Side-chain replacements in a minibinder against a DUF2231 protein

The starting design is an 83-residue, three-helix minibinder directed at a DUF2231 domain-containing protein from Mytilinidiaceae. Its third helix lays a row of phenylalanines against a largely nonpolar, helical surface of the target. All structures and outcomes described here are computed predictions, and none is an experimental measurement.

Target sequence: MPFPLTLGPTGTLQTSIFLSFAFTSAGLFTFVSPSHPDVFGLPAETTTPVWSLQGVRDLTMGVAYGLLAWQRNYAGTKALMTAHVITGVVDAAVVWEYGKKAKMWGHAAGTTVMATVVAGWWLNGGEGVHI

Starting binder sequence: DRIEELVEEIAEVMAELVEVIEENEDDDMSDEDQERMAELNARLAELITELGEEIQETGDEEDEGKYFFKVFFAFFLFFIKFQ

Computed backbone of the complex, before any changes:
């Protein structure tokens, strides 16, 4: 019987913790390294204010995942991660259009991982996570 | 076992993605390299789906968390290179 991956409570908690750590780190990196928008795949001409706005997006998401993990709010993690796929798709499109096309594939890979996990939750009727 | 093989294959696909991206940082990617990247992304989705099927067959929800810890750790190392 073909079942896509459906994370249970333990897997969802670990996912939220790792996403919190990853995006908080990424967000903070933009502020301690303002001259490196190329790491995200953006053009070198990207100004510090624009780079900082991208950084605060990641920081906000990292904090959000951390708070959801602290509350053990797995339904919230499912909802936030589902919405966060939109960001991944749009970021890949922006990097492809205006940045380094090779870096677009990095964003695409990260988005693919997130989307696969999200698809598992929704295709199984959201059974993997309960409030 | 098969689950460990899938986790290793996922890590290898991610490593190859990084390698191809780093080789093409300064130039437009060829159509050939773009096609390879699309194949690697599709393979990544397939491997994650197969991992889910194998974990489902064990019926142990706690093992689910253990194996996705490894996958997300590999993803975190990948993400740092592109953050």
């Amino acid at each position: 019987m073909p079942f896509p991956l459906t994370l249970g409570p333990t897997g969802t908690l670990q996912t939220s913790i790792f996403l919190s750590f990853a995006f908080t780190s990424a967000g903070l990196f933009t502020f301690v390294s303002p001259s490196h928008p190329d790491v995200f795949g953006l053009p070198a001409e990207t100004t510090t204010p624009v780079w900082s706005l991208q950084g605060v997006r990641d920081l906000t998401m990292g904090v959000a995942y951390g708070l959801l993990a602290w509350q053990r709010n797995y339904a919230g993690t499912k909802a936030l991660m589902t919405a966060h796929v939109i960001t991944g798709v749009v970021d890949a499109a922006v990097v492809w259009e205006y940045g380094k096309k090779a870096k677009m594939w990095g964003h695409a890979a990260g988005t693919t991982v997130m989307a696969t996990v999200v698809a598992g939750w929704w295709l199984n009727g959201g059974e993997g996570v309960h409030i | 076992d098969r689950i460990e093989e899938l986790v290793e294959e996922i890590a290898e696909v991610m490593a190859e993605l990084v390698e191809v991206i780093e080789e093409n940082e300064d130039d437009d990617m060829s159509d050939e390299d773009q096609e390879r990247m699309a194949e690697l992304n599709a393979r990544l989705a397939e491997l994650i789906t197969e991992l889910g099927e194998e974990i489902q067959e064990t019926g142990d929800e706690e093992d689910e968390g253990k194996y996705f810890f490894k996958v997300f750790f590999a993803f975190f190392l990948f993400f740092i290179k592109f953050q």

The binder's row runs from Phe68, against target Leu5 and Leu7, to Phe82, against target Lys103. Binder Ile21, Met29, Met37 and Ala38 gather around target Trp105. Each mutant is built on and compared with the working design, the best binder so far. Replaced residues always belong to the binder, and their contact partners to the target.

The first mutant, Gln83Trp, replaces a terminal glutamine that only grazes target Ala26, Phe29, Val39 and Phe40. It is predicted to be tolerated, with no real change, and is not kept. The tryptophan rests against Phe40 and His107, but this extra contact seems to add little.

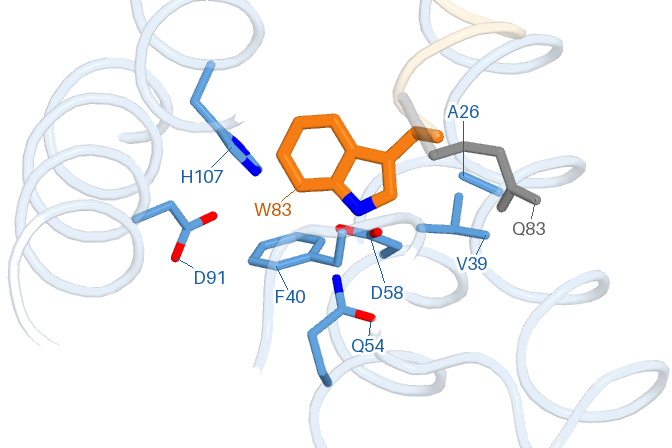
Gln83Trp, with the old side chain in gray, the new in orange, and target residues including Phe40 and His107 in blue. The close-ups each come from a single predicted structure, whose polar contacts are dashed; the description keeps to bonds found in a majority of the models.

In Ala38Tyr/Asn41Tyr, the original alanine touches target Trp105, while the asparagine lies against Ala108 and hydrogen-bonds to Thr112 and the Ala109 backbone. The pair is predicted to be severely damaging. No reliable bound arrangement emerges, perhaps because two bulky rings cannot fit where the helices approach closely.

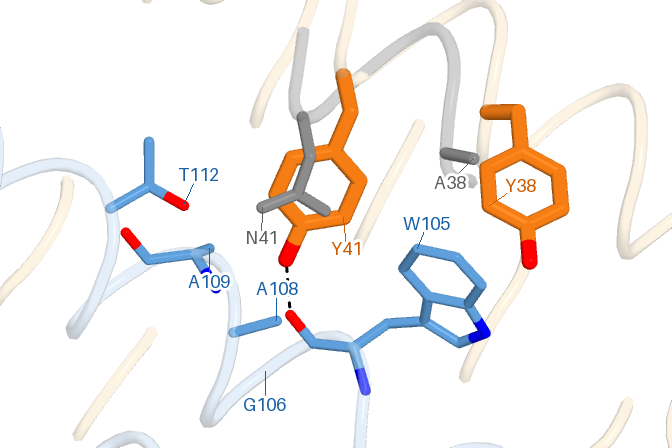
Ala38Tyr and Asn41Tyr with target Trp105, Ala109 and Thr112.

Met37Ala/Gly65Arg/Phe72Met alters a methionine on target Trp105, a glycine just reaching Thr10 and Gln14, and a phenylalanine on Thr15 and Phe18. Predicted to be advantageous, this mutant becomes the working design. Ala37 still meets Trp105, Arg65 lies along Thr10 and Gln14, and Met72 contacts Gln14 and Phe18. Arginine's reach and methionine's flexibility may both help, but their effects cannot be separated here.

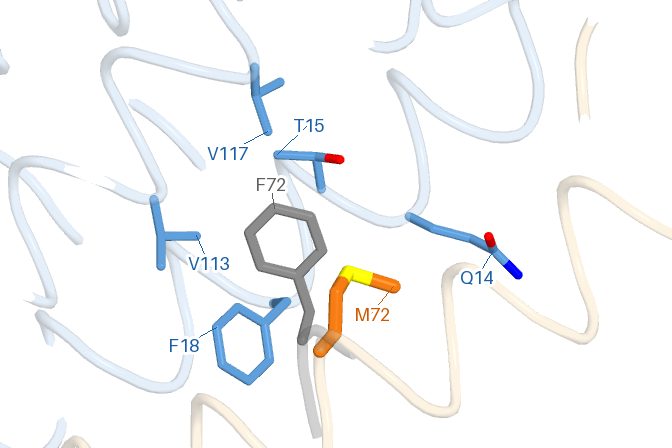
Phe72Met with target Gln14, Thr15 and Phe18.

Ile21Ala/Glu25Gln/Gly52Ile replaces an isoleucine against target Ala102 and Trp105, a glutamate against Lys103 and a glycine skimming Leu5. The combination is predicted to be damaging. Gln25 makes a backbone hydrogen bond to Lys100 and Ile52 reaches Leu7, but Ala21 retains only Ala102. Uncovering part of Trp105 may outweigh the gains.

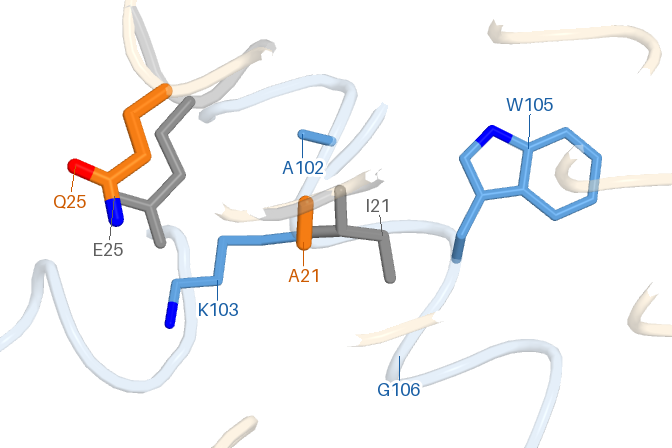
Ile21Ala and Glu25Gln with target Ala102, Lys103 and Trp105.

Met29His changes a loop residue that leans on target Ala102 and Trp105. This single replacement is predicted to be strongly damaging. Histidine loses both contacts and merely brushes Lys101, suggesting that the site suits a flexible, nonpolar chain.

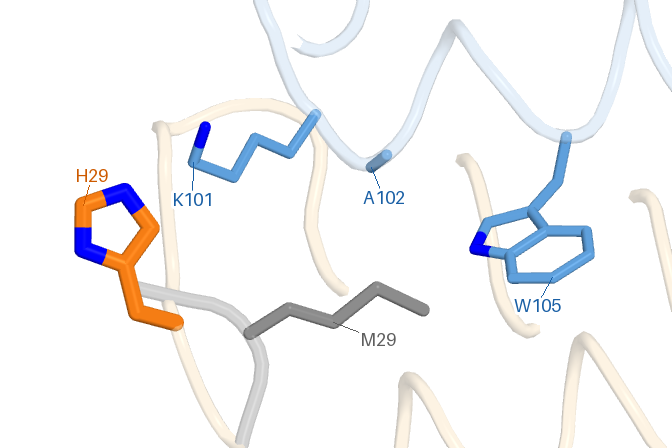
Met29His with target Lys101, Ala102 and Trp105.

Met29Tyr/Glu64Phe/Phe68His changes the same methionine, a glutamate that touches target Gly11 and hydrogen-bonds to the Gly8 backbone, and a phenylalanine on Leu7. A damaging effect is predicted. Tyr29 hydrogen-bonds to Trp105 and His68 to Gln14 and Thr15, while Phe64 meets Gly11 and Ile131 but loses the backbone bond. New hydrogen bonds may not repay the cost of removing polar groups from water.

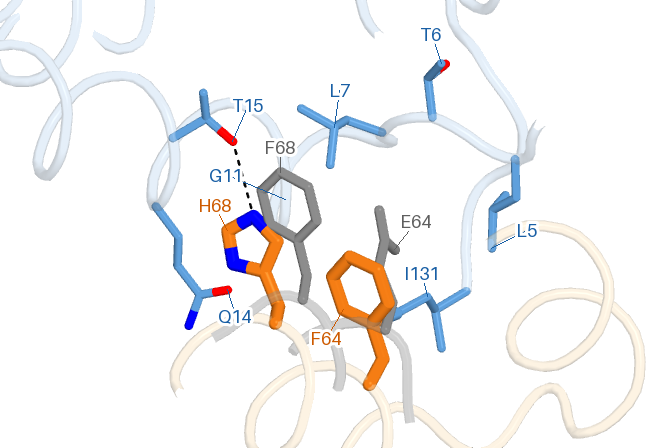
Glu64Phe and Phe68His with target Gly11, Gln14, Thr15 and Ile131.

Gln83His returns to the terminal glutamine, loosely placed near target Ala26, Val39, Phe40 and His107. The replacement is predicted to be tolerated but neutral, so the working design stands. Like tryptophan, histidine settles against Phe40 and His107 without evident benefit.

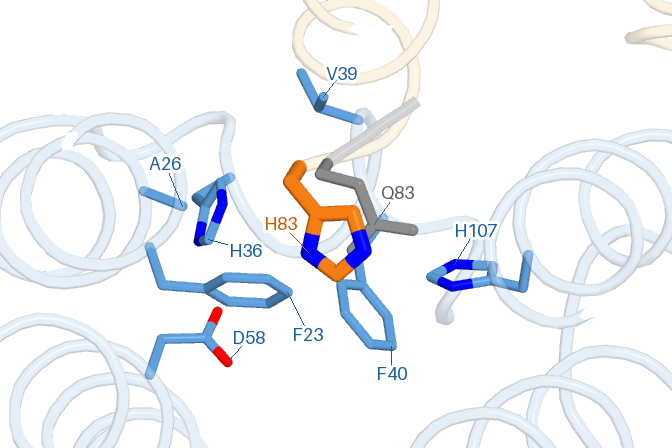
Gln83His with target His36, Phe40 and His107.

Ala37Pro replaces a second-helix alanine touching target Trp105. Proline is predicted to be tolerated, bringing no gain, and is not carried forward. It keeps the Trp105 contact, although binder Met29 loses its own. Proline usually strains a helix, and the contacts do not explain its acceptance here.

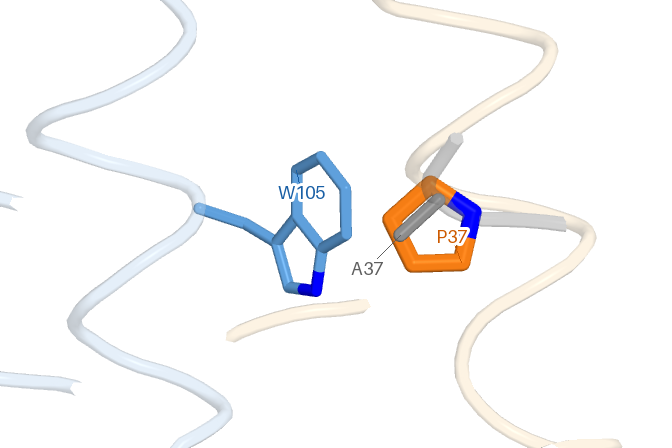
Ala37Pro with target Trp105.

Phe79Leu exchanges a ring lying across target Ala22, Phe23 and Ala26. Leucine is predicted to be advantageous and enters the working design. It retains Ala22 and Phe23, while binder Met72 gains target Thr15 and binder Phe73 gains target Phe18. The smaller side chain probably lets the helix seat better.

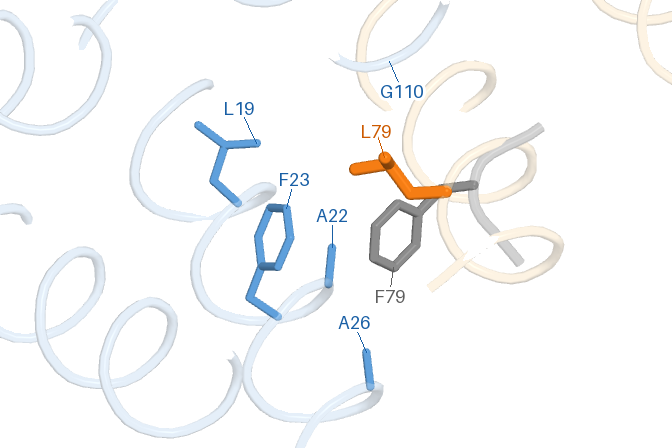
Phe79Leu with target Ala22, Phe23 and Ala26.

Glu57Ala/Phe68Val replaces a glutamate with no lasting target contact and the phenylalanine on target Leu7. Together they are predicted to be advantageous, and both are kept. Ala57 stays out of the interface, whereas Val68 fits against Leu7, Gly11 and Gln14, and binder Gln56 reaches target Leu5. Compact packing by valine is a plausible cause, though it is not tested alone.

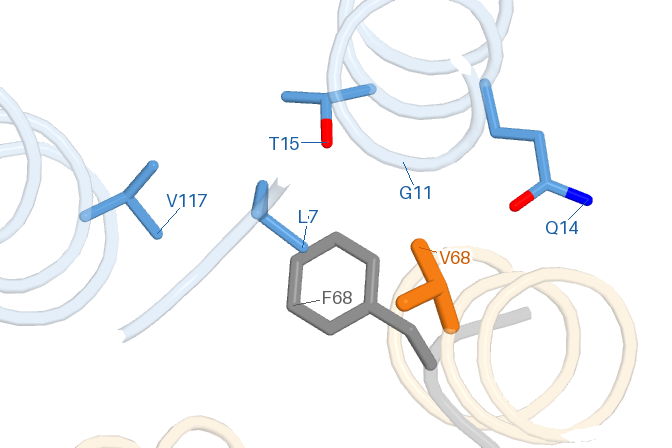
Phe68Val with target Leu7, Gly11 and Gln14.

Leu79Phe puts the ring back where leucine touches target Ala22 and Phe23. The reversal is predicted to be severely damaging. Phe79 regains Ala26, but binder Phe73, Phe75 and Gln83 lose target Phe18, Met114 and Phe23, respectively. This supports the inference that bulk here disturbs packing along the helix.

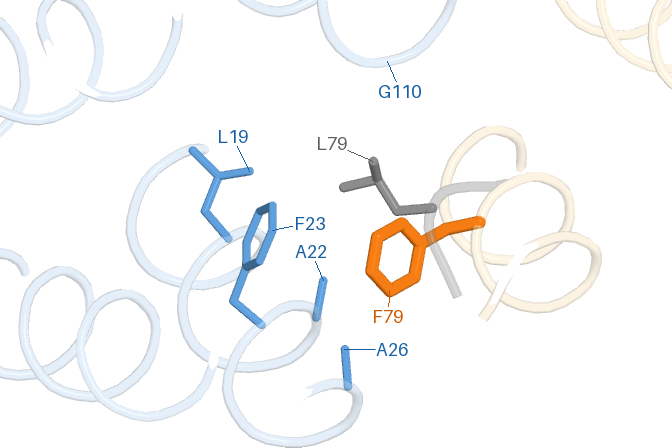
Leu79Phe with target Ala22, Phe23 and Ala26.

Gln56Met/Glu64Arg/Phe76Leu alters a glutamine on target Leu5, a glutamate hydrogen-bonded to the Gly8 and Gly11 backbone, and a phenylalanine on Phe21 and Ala22. The mutant is predicted to be strongly damaging. Met56 shifts to Pro4, Leu76 touches Phe18 and Ala22, and Arg64 finds no stable partner. Arginine cannot accept hydrogen bonds as a carboxylate does, which may explain part of the loss.

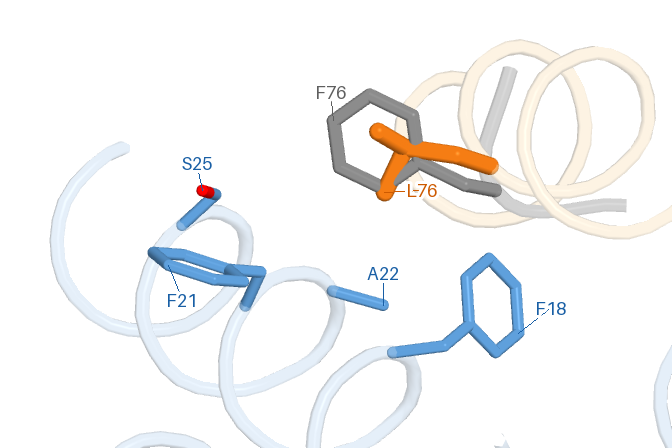
Phe76Leu with target Phe18, Phe21 and Ala22.

Gly52Gln/Leu79His/Gln83His changes the glycine near target Leu5, the leucine on Ala22 and Phe23, and a glutamine that now touches Phe23 and makes a backbone hydrogen bond with His36. These replacements are predicted to be damaging. Gln52 makes only glancing contacts, His79 keeps leucine's partners, and His83 trades Phe23 for Phe40 and His107. Since Gln83His alone is neutral in an earlier design, a polar ring in the nonpolar site at 79 is a likelier cause.

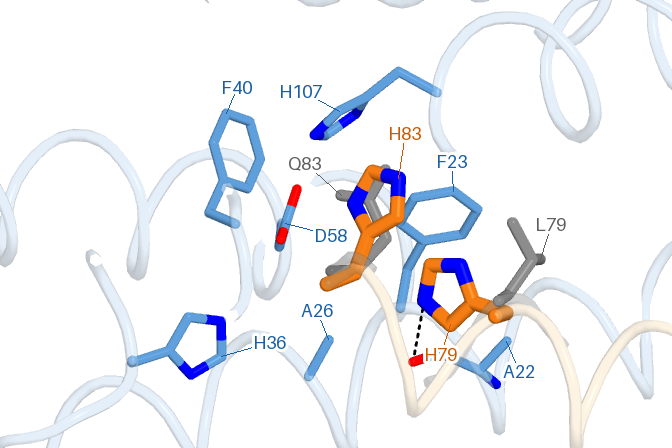
Leu79His and Gln83His with target Ala22, Phe23, Phe40 and His107.

In Ile21Leu/Arg65Asp/Val68Phe, the isoleucine contacts target Ala102, Lys103 and Trp105, the arginine Thr10 and Gln14, and the valine Leu7, Gly11 and Gln14. The predicted effect is severely damaging. Leu21 loses Lys103, Asp65 hydrogen-bonds to Thr10 and the Gly11 backbone, and Phe68 lies against Leu5, Leu7 and Val117. Positions 65 and 68 both give up Gln14, possibly loosening this end of the helix.

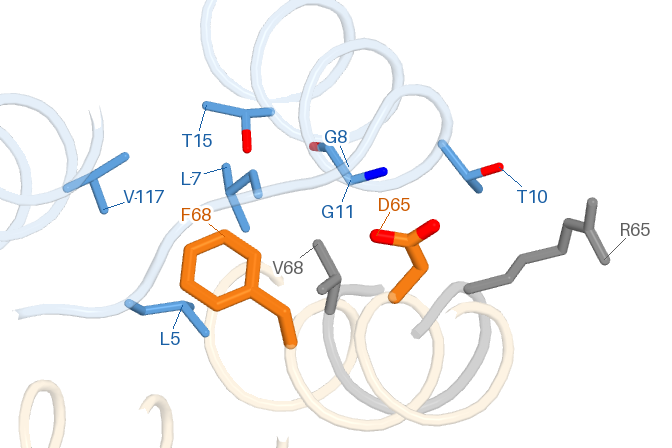
Arg65Asp and Val68Phe with target Leu7, Thr10, Gly11 and Val117.

Asp27Gly/Met72Phe replaces a loop aspartate grazing target Gly99 and Lys100 and the methionine on Thr15 and Phe18. This pair is predicted to be strongly damaging. Gly27 has no persistent partner and Phe72 keeps methionine's, but binder Phe73 and Leu79 lose target Phe18 and Ala22, respectively. The rigid ring may displace the helix, or glycine may slacken the loop.

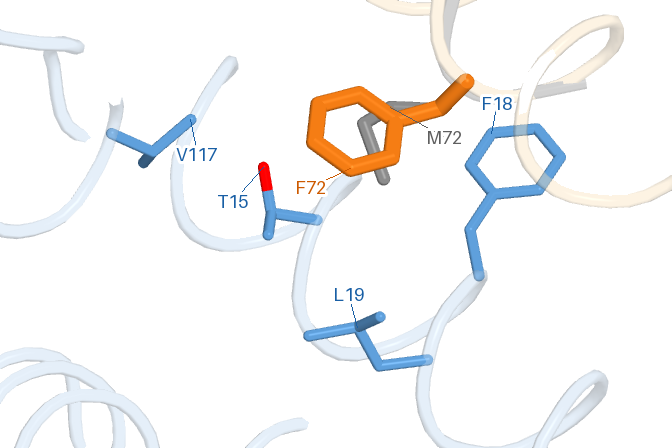
Met72Phe with target Thr15, Phe18 and Leu19.

Leu79His/Ile80Met changes the leucine on target Ala22 and Phe23 and an isoleucine that scarcely reaches Ala22 and Val39. The result is predicted to be severely damaging. His79 hydrogen-bonds to the Ala22 backbone but leaves Phe23, and Met80 makes no consistent contact. Again, histidine appears a poor substitute for nonpolar packing.

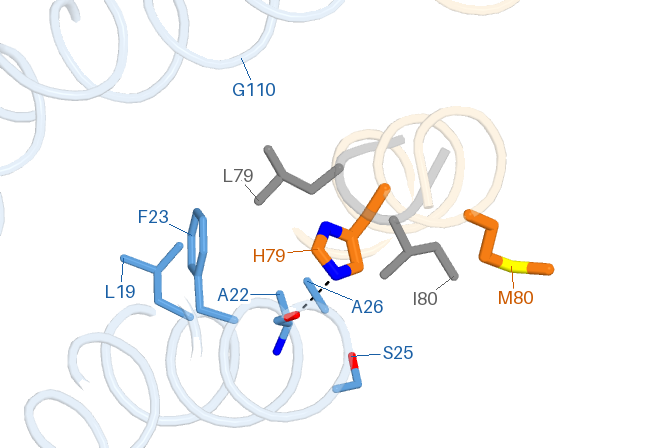
Leu79His and Ile80Met with target Ala22, Phe23 and Ala26.

Glu25Pro/Phe75Thr/Lys81Tyr alters a glutamate brushing target Lys100 and Ala102, a phenylalanine nestled among Leu19, Gly110, Val113 and Met114, and a lysine brushing Val39. A strongly damaging outcome is predicted. Pro25 and Tyr81 remain peripheral, while Thr75 holds only Val113. The space vacated by the ring is the likeliest cause, although the other replacements may contribute.

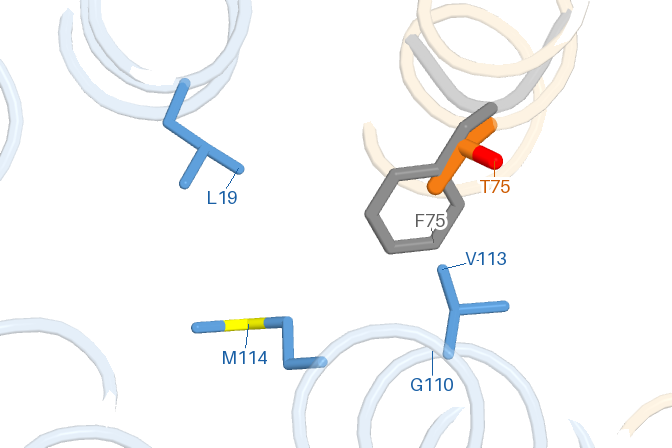
Phe75Thr with target Leu19, Gly110, Val113 and Met114.

The best design therefore carries Met37Ala/Glu57Ala/Gly65Arg/Phe68Val/Phe72Met/Phe79Leu. Together these replacements are predicted to be highly advantageous relative to the start, and the interface is modelled with confidence.

Final binder sequence: DRIEELVEEIAEVMAELVEVIEENEDDDMSDEDQERAAELNARLAELITELGEEIQATGDEEDERKYVFKVMFAFFLFLIKFQ

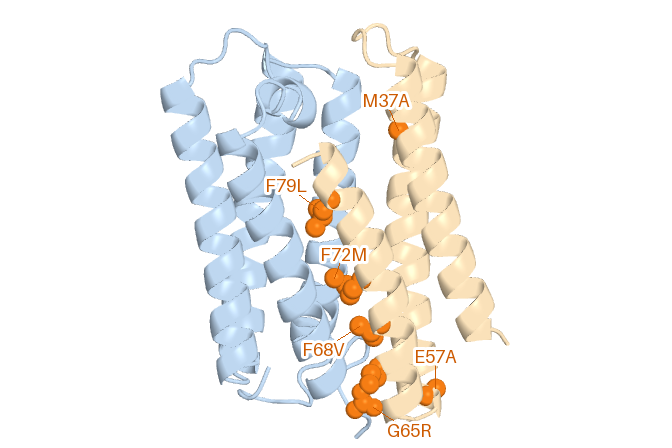
The final complex, with the target in pale blue, the binder in pale orange and side chains that differ from the start as orange spheres.

Against this target, the predictions favor a nonpolar third helix with carefully sized side chains. Phenylalanines remain at binder positions 75, 76, 78 and 82, while the preferred design has compact valine at 68, flexible methionine at 72 and leucine at 79. Of these three, only the leucine is supported by single replacements. Around target Trp105, the predictions favor methionine at binder position 29 and, less certainly, isoleucine at 21 and a small residue at 38. Polar support comes from binder Asn41 on target Thr112, binder Glu64 on the target backbone at Gly8 and Gly11, and binder Arg65 along target Thr10 and Gln14.

The predictions argue against phenylalanine at 79 and histidine at 29. Combined mutants also caution against histidine at 79, rings at 38, 41, 68 and 72, and loss of binder Glu64 or Phe75. Rings at 83 add contact without predicted benefit, and a side chain appears most useful when it fills its own site while letting its neighbors fill theirs.